The target, TBC1D23: MDKSKRRQLYTRDSTAQLMALGSSGMTDERSEIGTVMLLKDISESKSTRFHCDCEHVKDSEQLIPSYLVVTDKYLYVLRMTEQENRYIVKLRRQISTIMKITKKARAPDVIKIEYGSRDQTDTHITDTDKFRIPKKADTFIHVLKSIRSSPSPPRSST

The starting design, an 85-residue minibinder: MISLLDELDKDEIQYYFGGDYIVEAYIEDNILYMSIYFPKTNKTKQILLELDDGDFEPIDEADLEKIDDKFYLTIDDETFEIEFI

Modelled complex:
């Protein structure tokens, strides 16, 4: 009981904060953070376009073992748990917000991704991720390019 | 103006994602190589620009701007219109 009061600023103990988050975030991208994903569900999902082991590179240059999943709309960064093939969603990025990807020829496994939005005169970067993706970095980039390159006609003909 | 390149070093390959185009860019032997892909038409435009003095300097102010179906590449203070034929 007393520990829930210490967490009310960031947890579900604040009804007003939880209701604001729940009315907007619980059905949005933030509702998946902290949820569990199983490798079999990732592998069997028809929306999964790519998945692999990686290292999430933090600003301190610390390498955190992670799992990447790419769907038609989202890039997920998952954290390993004590149970094999069970992951916790750490981050979710909208692929449509990717602005720039940078790779160095001398470090081809390391990918930097910048996310943001664009208005008519400026690009606004809101987030940056860096990953080390052994052997599969080029495939990862190709998949992201393919998703952004889909020239699908409108489905709303009715 | 949409800035395609924040900093481009001769050891870097950058992929820029515009609203309706994708750019791949790198520098080799003092030449800027750009490949601009247009998903709606499935066409690619390749651009090669010889840089005056840049084989030891990164390009800090290389921007690609789309205005009325035309693209304008700005390198430093010089702007180039990119023609699609």

The site is a target strand running from Met99 to Lys104 and a neighboring helix bearing Ile141, Lys145, Arg148 and Ser149. The binder's second strand pairs with that strand: its Ile13, Tyr15 and Phe17 form backbone hydrogen bonds with target Lys103, Ile101 and Met99, respectively. Binder Tyr16 rests against target Arg118 and hydrogen-bonds to it.

All structures and effects described here come from computation, with nothing measured by experiment. Each variant changes only the binder and is compared with its parent sequence, the best design up to that point.

Should the binder carry tyrosine in place of Phe17, its predicted affinity falls sharply. In the parent sequence, the phenyl ring sits between strand and helix, against target Ile98, Met99, Ile101, Lys145 and Arg148. The variant has no reliable bound structure, so the cause must be inferred: the added hydroxyl may find neither room nor a hydrogen-bonding partner.

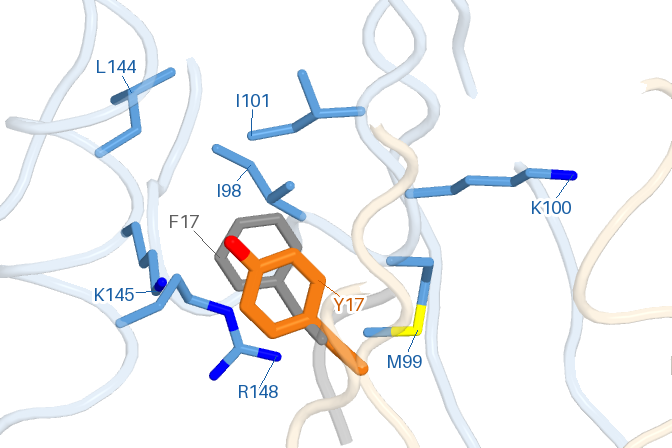
Tyrosine (orange) in place of Phe17 (gray), with target residues including Ile98, Ile101, Lys145 and Arg148 in blue. These views use one predicted model apiece and draw its polar contacts as dashes; the text counts only contacts that most of the models share.

Arginine in place of Glu12, together with methionine in place of Phe17, is predicted to be highly unfavorable for binding. Glu12 lies against target Thr102 and Lys104, and the variant cannot be placed with confidence. Arginine could repel that lysine, while methionine gives up the aromatic ring, but this variant cannot separate the two effects.

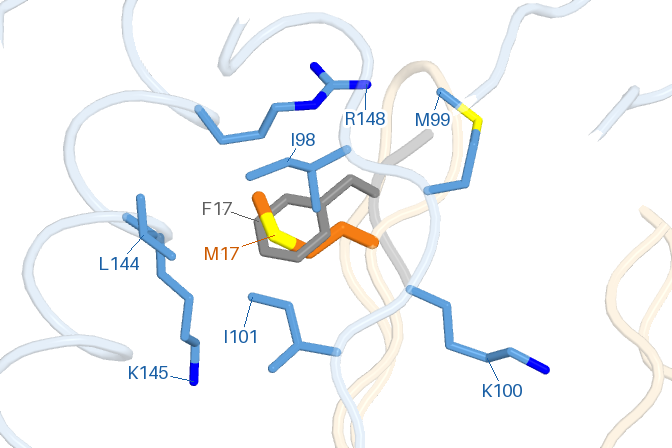
Methionine in place of Phe17, among target Ile98, Met99, Ile101, Lys145 and Arg148.

For glutamate in place of Met1 with proline in place of Tyr37, the computed effect on binding is strongly unfavorable. Met1 only grazes target Gln120 and Thr121, as Tyr37 does target Ser149, so lost contacts hardly explain why no convincing complex emerges. Tyr37 belongs to the binder's fourth strand, where proline could disturb the fold.

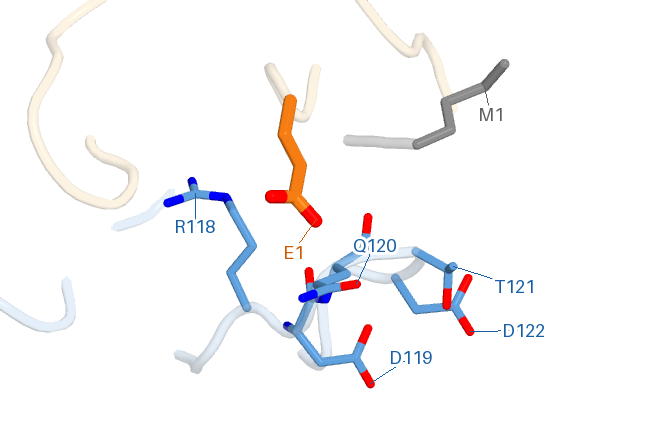
Glutamate in place of Met1, overlaid on the parent's pose near target Gln120 and Thr121.

With isoleucine in place of Phe17, affinity is expected to drop steeply, and the binding geometry becomes uncertain. Hydrophobicity alone appears insufficient here. Isoleucine is shorter and branches next to the backbone, so it may fit poorly where the ring reaches between target Ile101 and the helix.

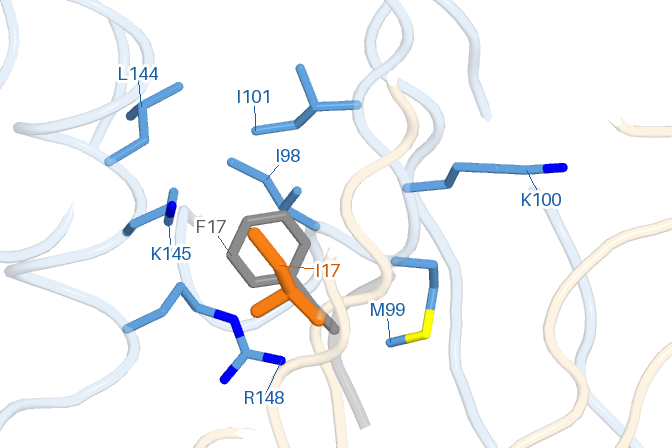
Isoleucine in place of Phe17, with target Ile98, Ile101, Lys145 and Arg148.

Valine in place of Asp11, combined with aspartate in place of Tyr15, is very unfavorable for modelled binding. In the parent sequence, the loop residue Asp11 has a salt bridge to target Arg106 and a backbone bond to target Ala105, while Tyr15 covers target Ile101, Ile141 and Lys145. The variant has no dependable pose. Valine cannot form the salt bridge and aspartate cannot supply the ring's nonpolar surface, so either may contribute.

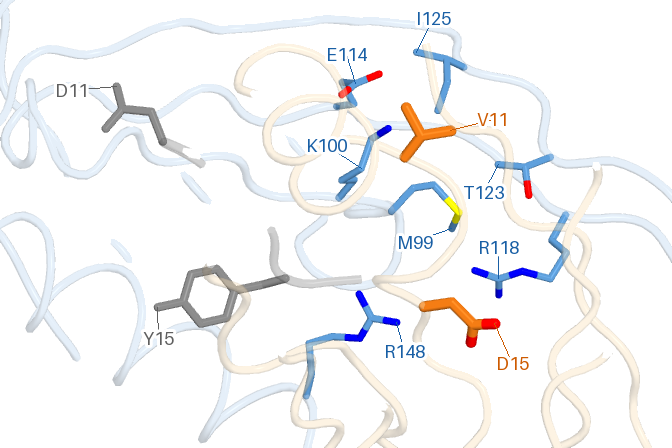
Aspartate in place of Tyr15 and valine in place of Asp11, overlaid on the parent's pose, with target Met99, Lys100, Arg118 and Arg148.

The prediction for asparagine in place of Asp11 plus tyrosine in place of Phe17 is a large loss of binding, with no trustworthy bound arrangement. Asparagine removes the charge that pairs with target Arg106. Since tyrosine at position 17 is already very costly alone, however, this says little about that salt bridge.

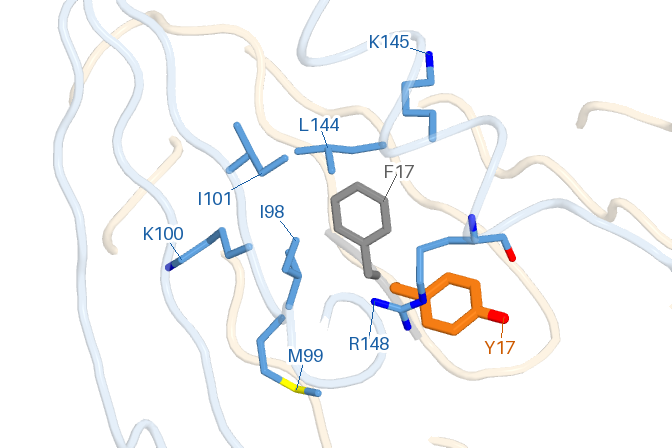
Tyrosine in place of Phe17, overlaid on the parent's pose beside target Met99, Ile101, Lys145 and Arg148.

Should the binder carry proline in place of Phe17 and phenylalanine in place of Glu24, its computed affinity plunges, and its position on the target is unresolved. Proline lacks both the aromatic ring and a backbone NH, which may hinder pairing with target Met99. On the binder's third strand, phenylalanine cannot keep Glu24's salt bridge to target Lys145. Both losses could matter.

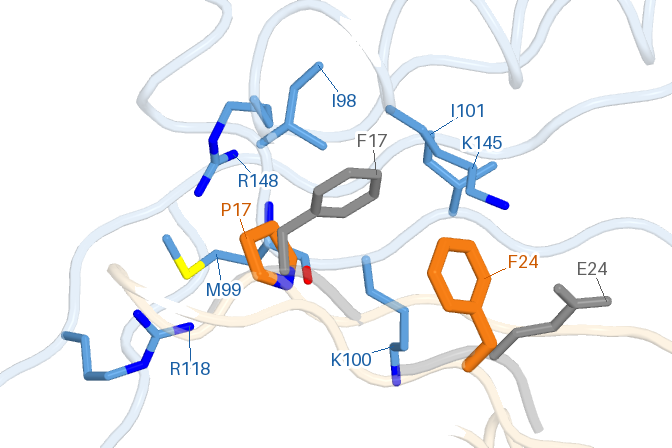
Proline in place of Phe17 and phenylalanine in place of Glu24, overlaid on the parent's pose, with target Met99, Arg118, Lys145 and Arg148.

Glutamate in place of Met1, paired with methionine in place of Phe17, is roughly neutral for predicted binding, and the parent sequence stays. Glu1 makes no lasting contact. In a shifted pose, Met17 keeps the backbone bond to target Met99 and still nestles against target Ile101, Lys145 and Arg148. It loses target Ile98, and its other backbone bond moves from target Arg118 to Arg148. A flexible, unbranched side chain can apparently stand in for the ring, which casts suspicion on arginine at position 12 in the earlier methionine variant.

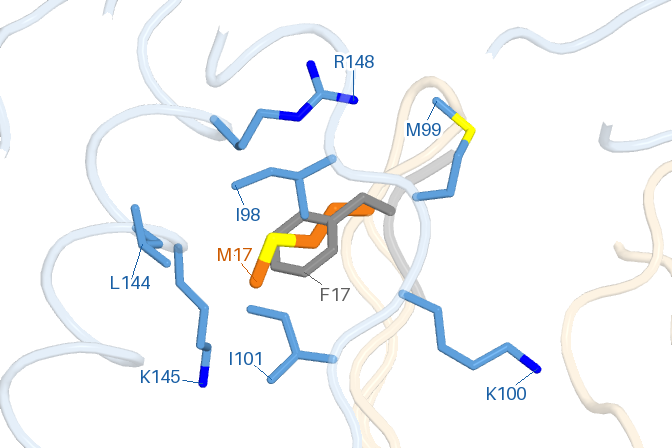
Methionine in place of Phe17, beside target Met99, Ile101, Lys145 and Arg148.

For tryptophan in place of Phe17, the modelled effect on binding is severely unfavorable, and no credible complex results. The double ring is probably too bulky for the space that phenylalanine fills between target Ile98, Ile101 and the helix, in keeping with the tyrosine result.

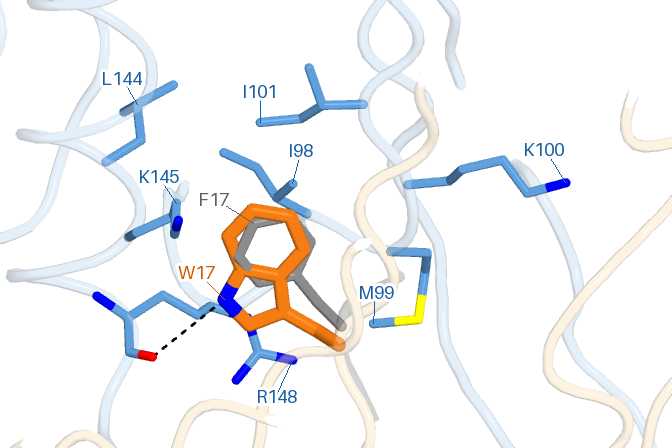
Tryptophan in place of Phe17, with target Ile98, Ile101, Leu144 and Arg148.

If the binder carries aspartate in place of Glu7, its predicted affinity holds about steady, and the change is not kept. The pose shifts, but neither residue at this first-strand position engages the target consistently. Shortening the side chain while retaining its charge seems to matter little.

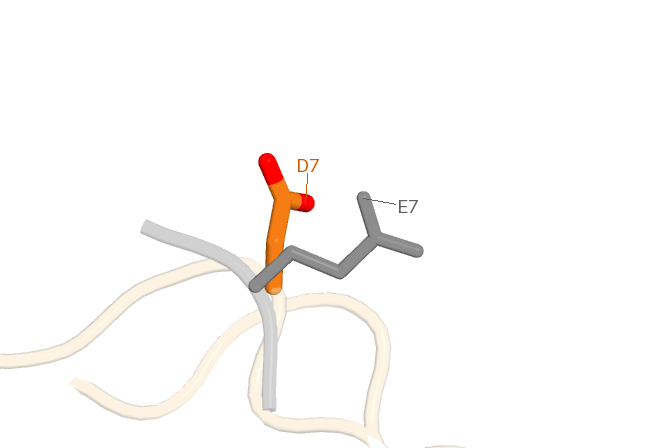
Aspartate in place of Glu7, with no target residue near enough to draw.

Proline in place of Tyr37, on its own, is strongly unfavorable for computed binding. Tyrosine merely brushes target Ser149, yet the variant has no well-defined placement. The likely cause lies within the binder, since proline interrupts the hydrogen bonding of a sheet. This change is enough to account for the earlier loss alongside glutamate at position 1.

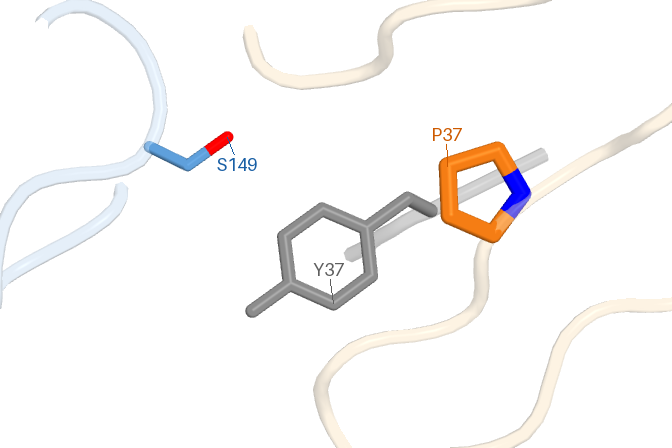
Proline in place of Tyr37, near target Ser149.

For threonine in place of both Glu12 and Ile13, the predicted effect on binding is favorable, and this variant becomes the parent sequence. Where Glu12 leans on target Thr102 and Lys104, Thr12 hydrogen-bonds to that lysine. Thr13 preserves the backbone pairing with target Lys103. Threonine is polar and well suited to strands, which plausibly helps along this paired edge, though neither change can be credited separately.

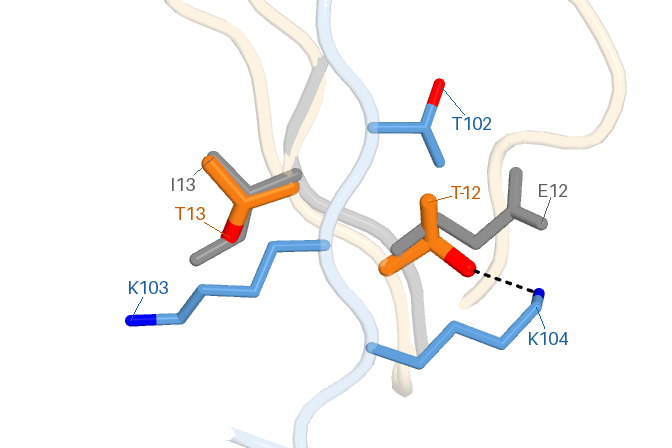
Threonine in place of Glu12 and Ile13, with target Thr102, Lys103 and Lys104.

Should the binder carry asparagine in place of Glu7, its expected affinity rises, and the change is carried forward. In the threonine-bearing parent sequence, Glu7 has only glancing contact with target Lys104 and Lys112, and Asn7 has no persistent partner on the target. The contacts do not explain the gain.

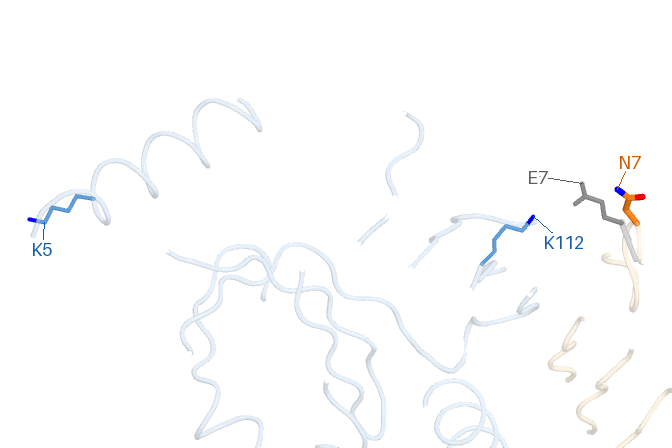
Asparagine in place of Glu7, with target Lys5 and Lys112.

Histidine in place of Glu24 is unfavorable for predicted binding, so glutamate stays. The salt bridge to target Lys145 disappears, and the largely neutral histidine finds no stable contact instead. Binder Phe17 regains a backbone bond to target Arg118, but this apparently does not make up for the lost charge pair.

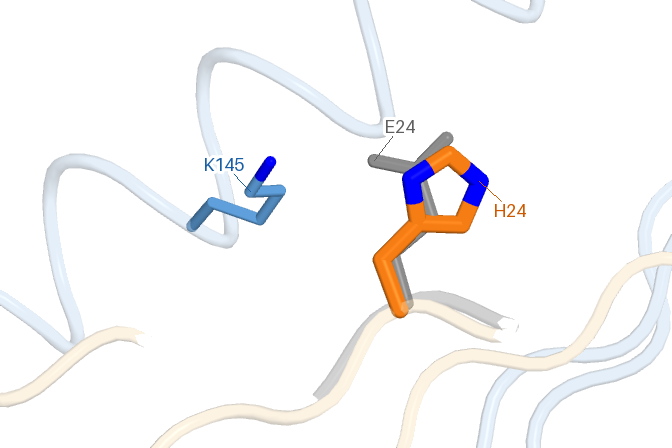
Histidine in place of Glu24, with target Lys145.

The computed effect of lysine in place of Ser3 with isoleucine in place of Pro39 is strongly favorable for binding, and both are kept. Ser3's backbone bond to target Lys100 is lost, and Lys3 has no regular contact, but binder Asp6 gains a backbone bond to that lysine and binder Gln14 settles against it. Binder Ile2 leaves target Thr123 and Ile125, and binder Asp11 no longer rests on target Arg106. In its loop, Ile39 touches target Ser149 just as proline does. The benefit may come from the rearrangement around target Lys100 or from a more adaptable loop; the two changes are not tested apart.

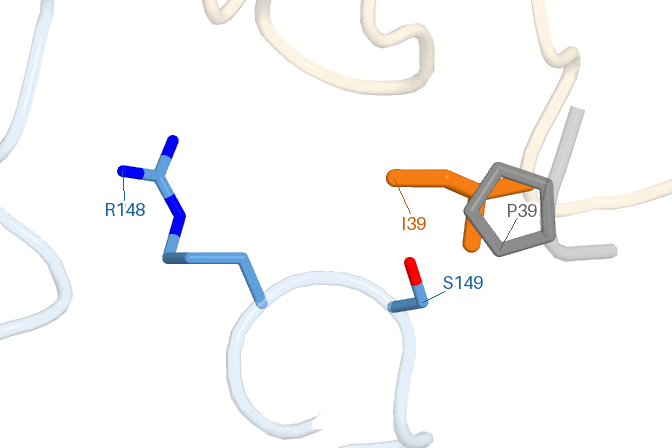
Isoleucine in place of Pro39, beside target Arg148 and Ser149.

The best design overall carries Lys3, Asn7, Thr12, Thr13 and Ile39. It has a confidently modelled interface and is predicted to bind far better than the starting design.

Its sequence: MIKLLDNLDKDTTQYYFGGDYIVEAYIEDNILYMSIYFIKTNKTKQILLELDDGDFEPIDEADLEKIDDKFYLTIDDETFEIEFI

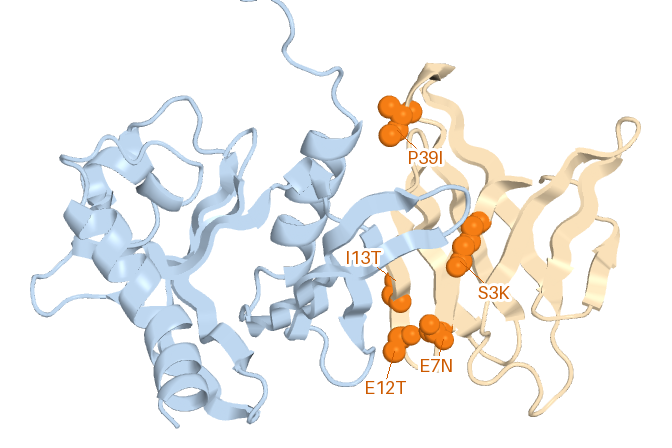
The whole final complex, with the target pale blue, the binder pale orange and side chains that differ from the start as orange spheres.

For this target, the predictions favor a binder that pairs its backbone with target Ala105, Lys103, Ile101 and Met99 through positions 11, 13, 15 and 17. Phenylalanine suits position 17, and methionine is the only alternative tolerated, in one combination. Tyr15 covers target Ile101 and Ile141, and Tyr16 engages target Arg118, although neither tyrosine is tested alone. Threonines at 12 and 13 are favored as a pair.

Around that strand, the modelled interface meets target lysines with acids: binder Glu24 bridges to Lys145 and binder Asp6 to Lys100. Asparagine at 7 and the combination of lysine at 3 with isoleucine at 39 are also favored, for less certain reasons. The predictions argue against tyrosine, tryptophan or isoleucine at 17, histidine at 24 and proline within the binder's strands, and more tentatively against arginine at 12 or aspartate at 15.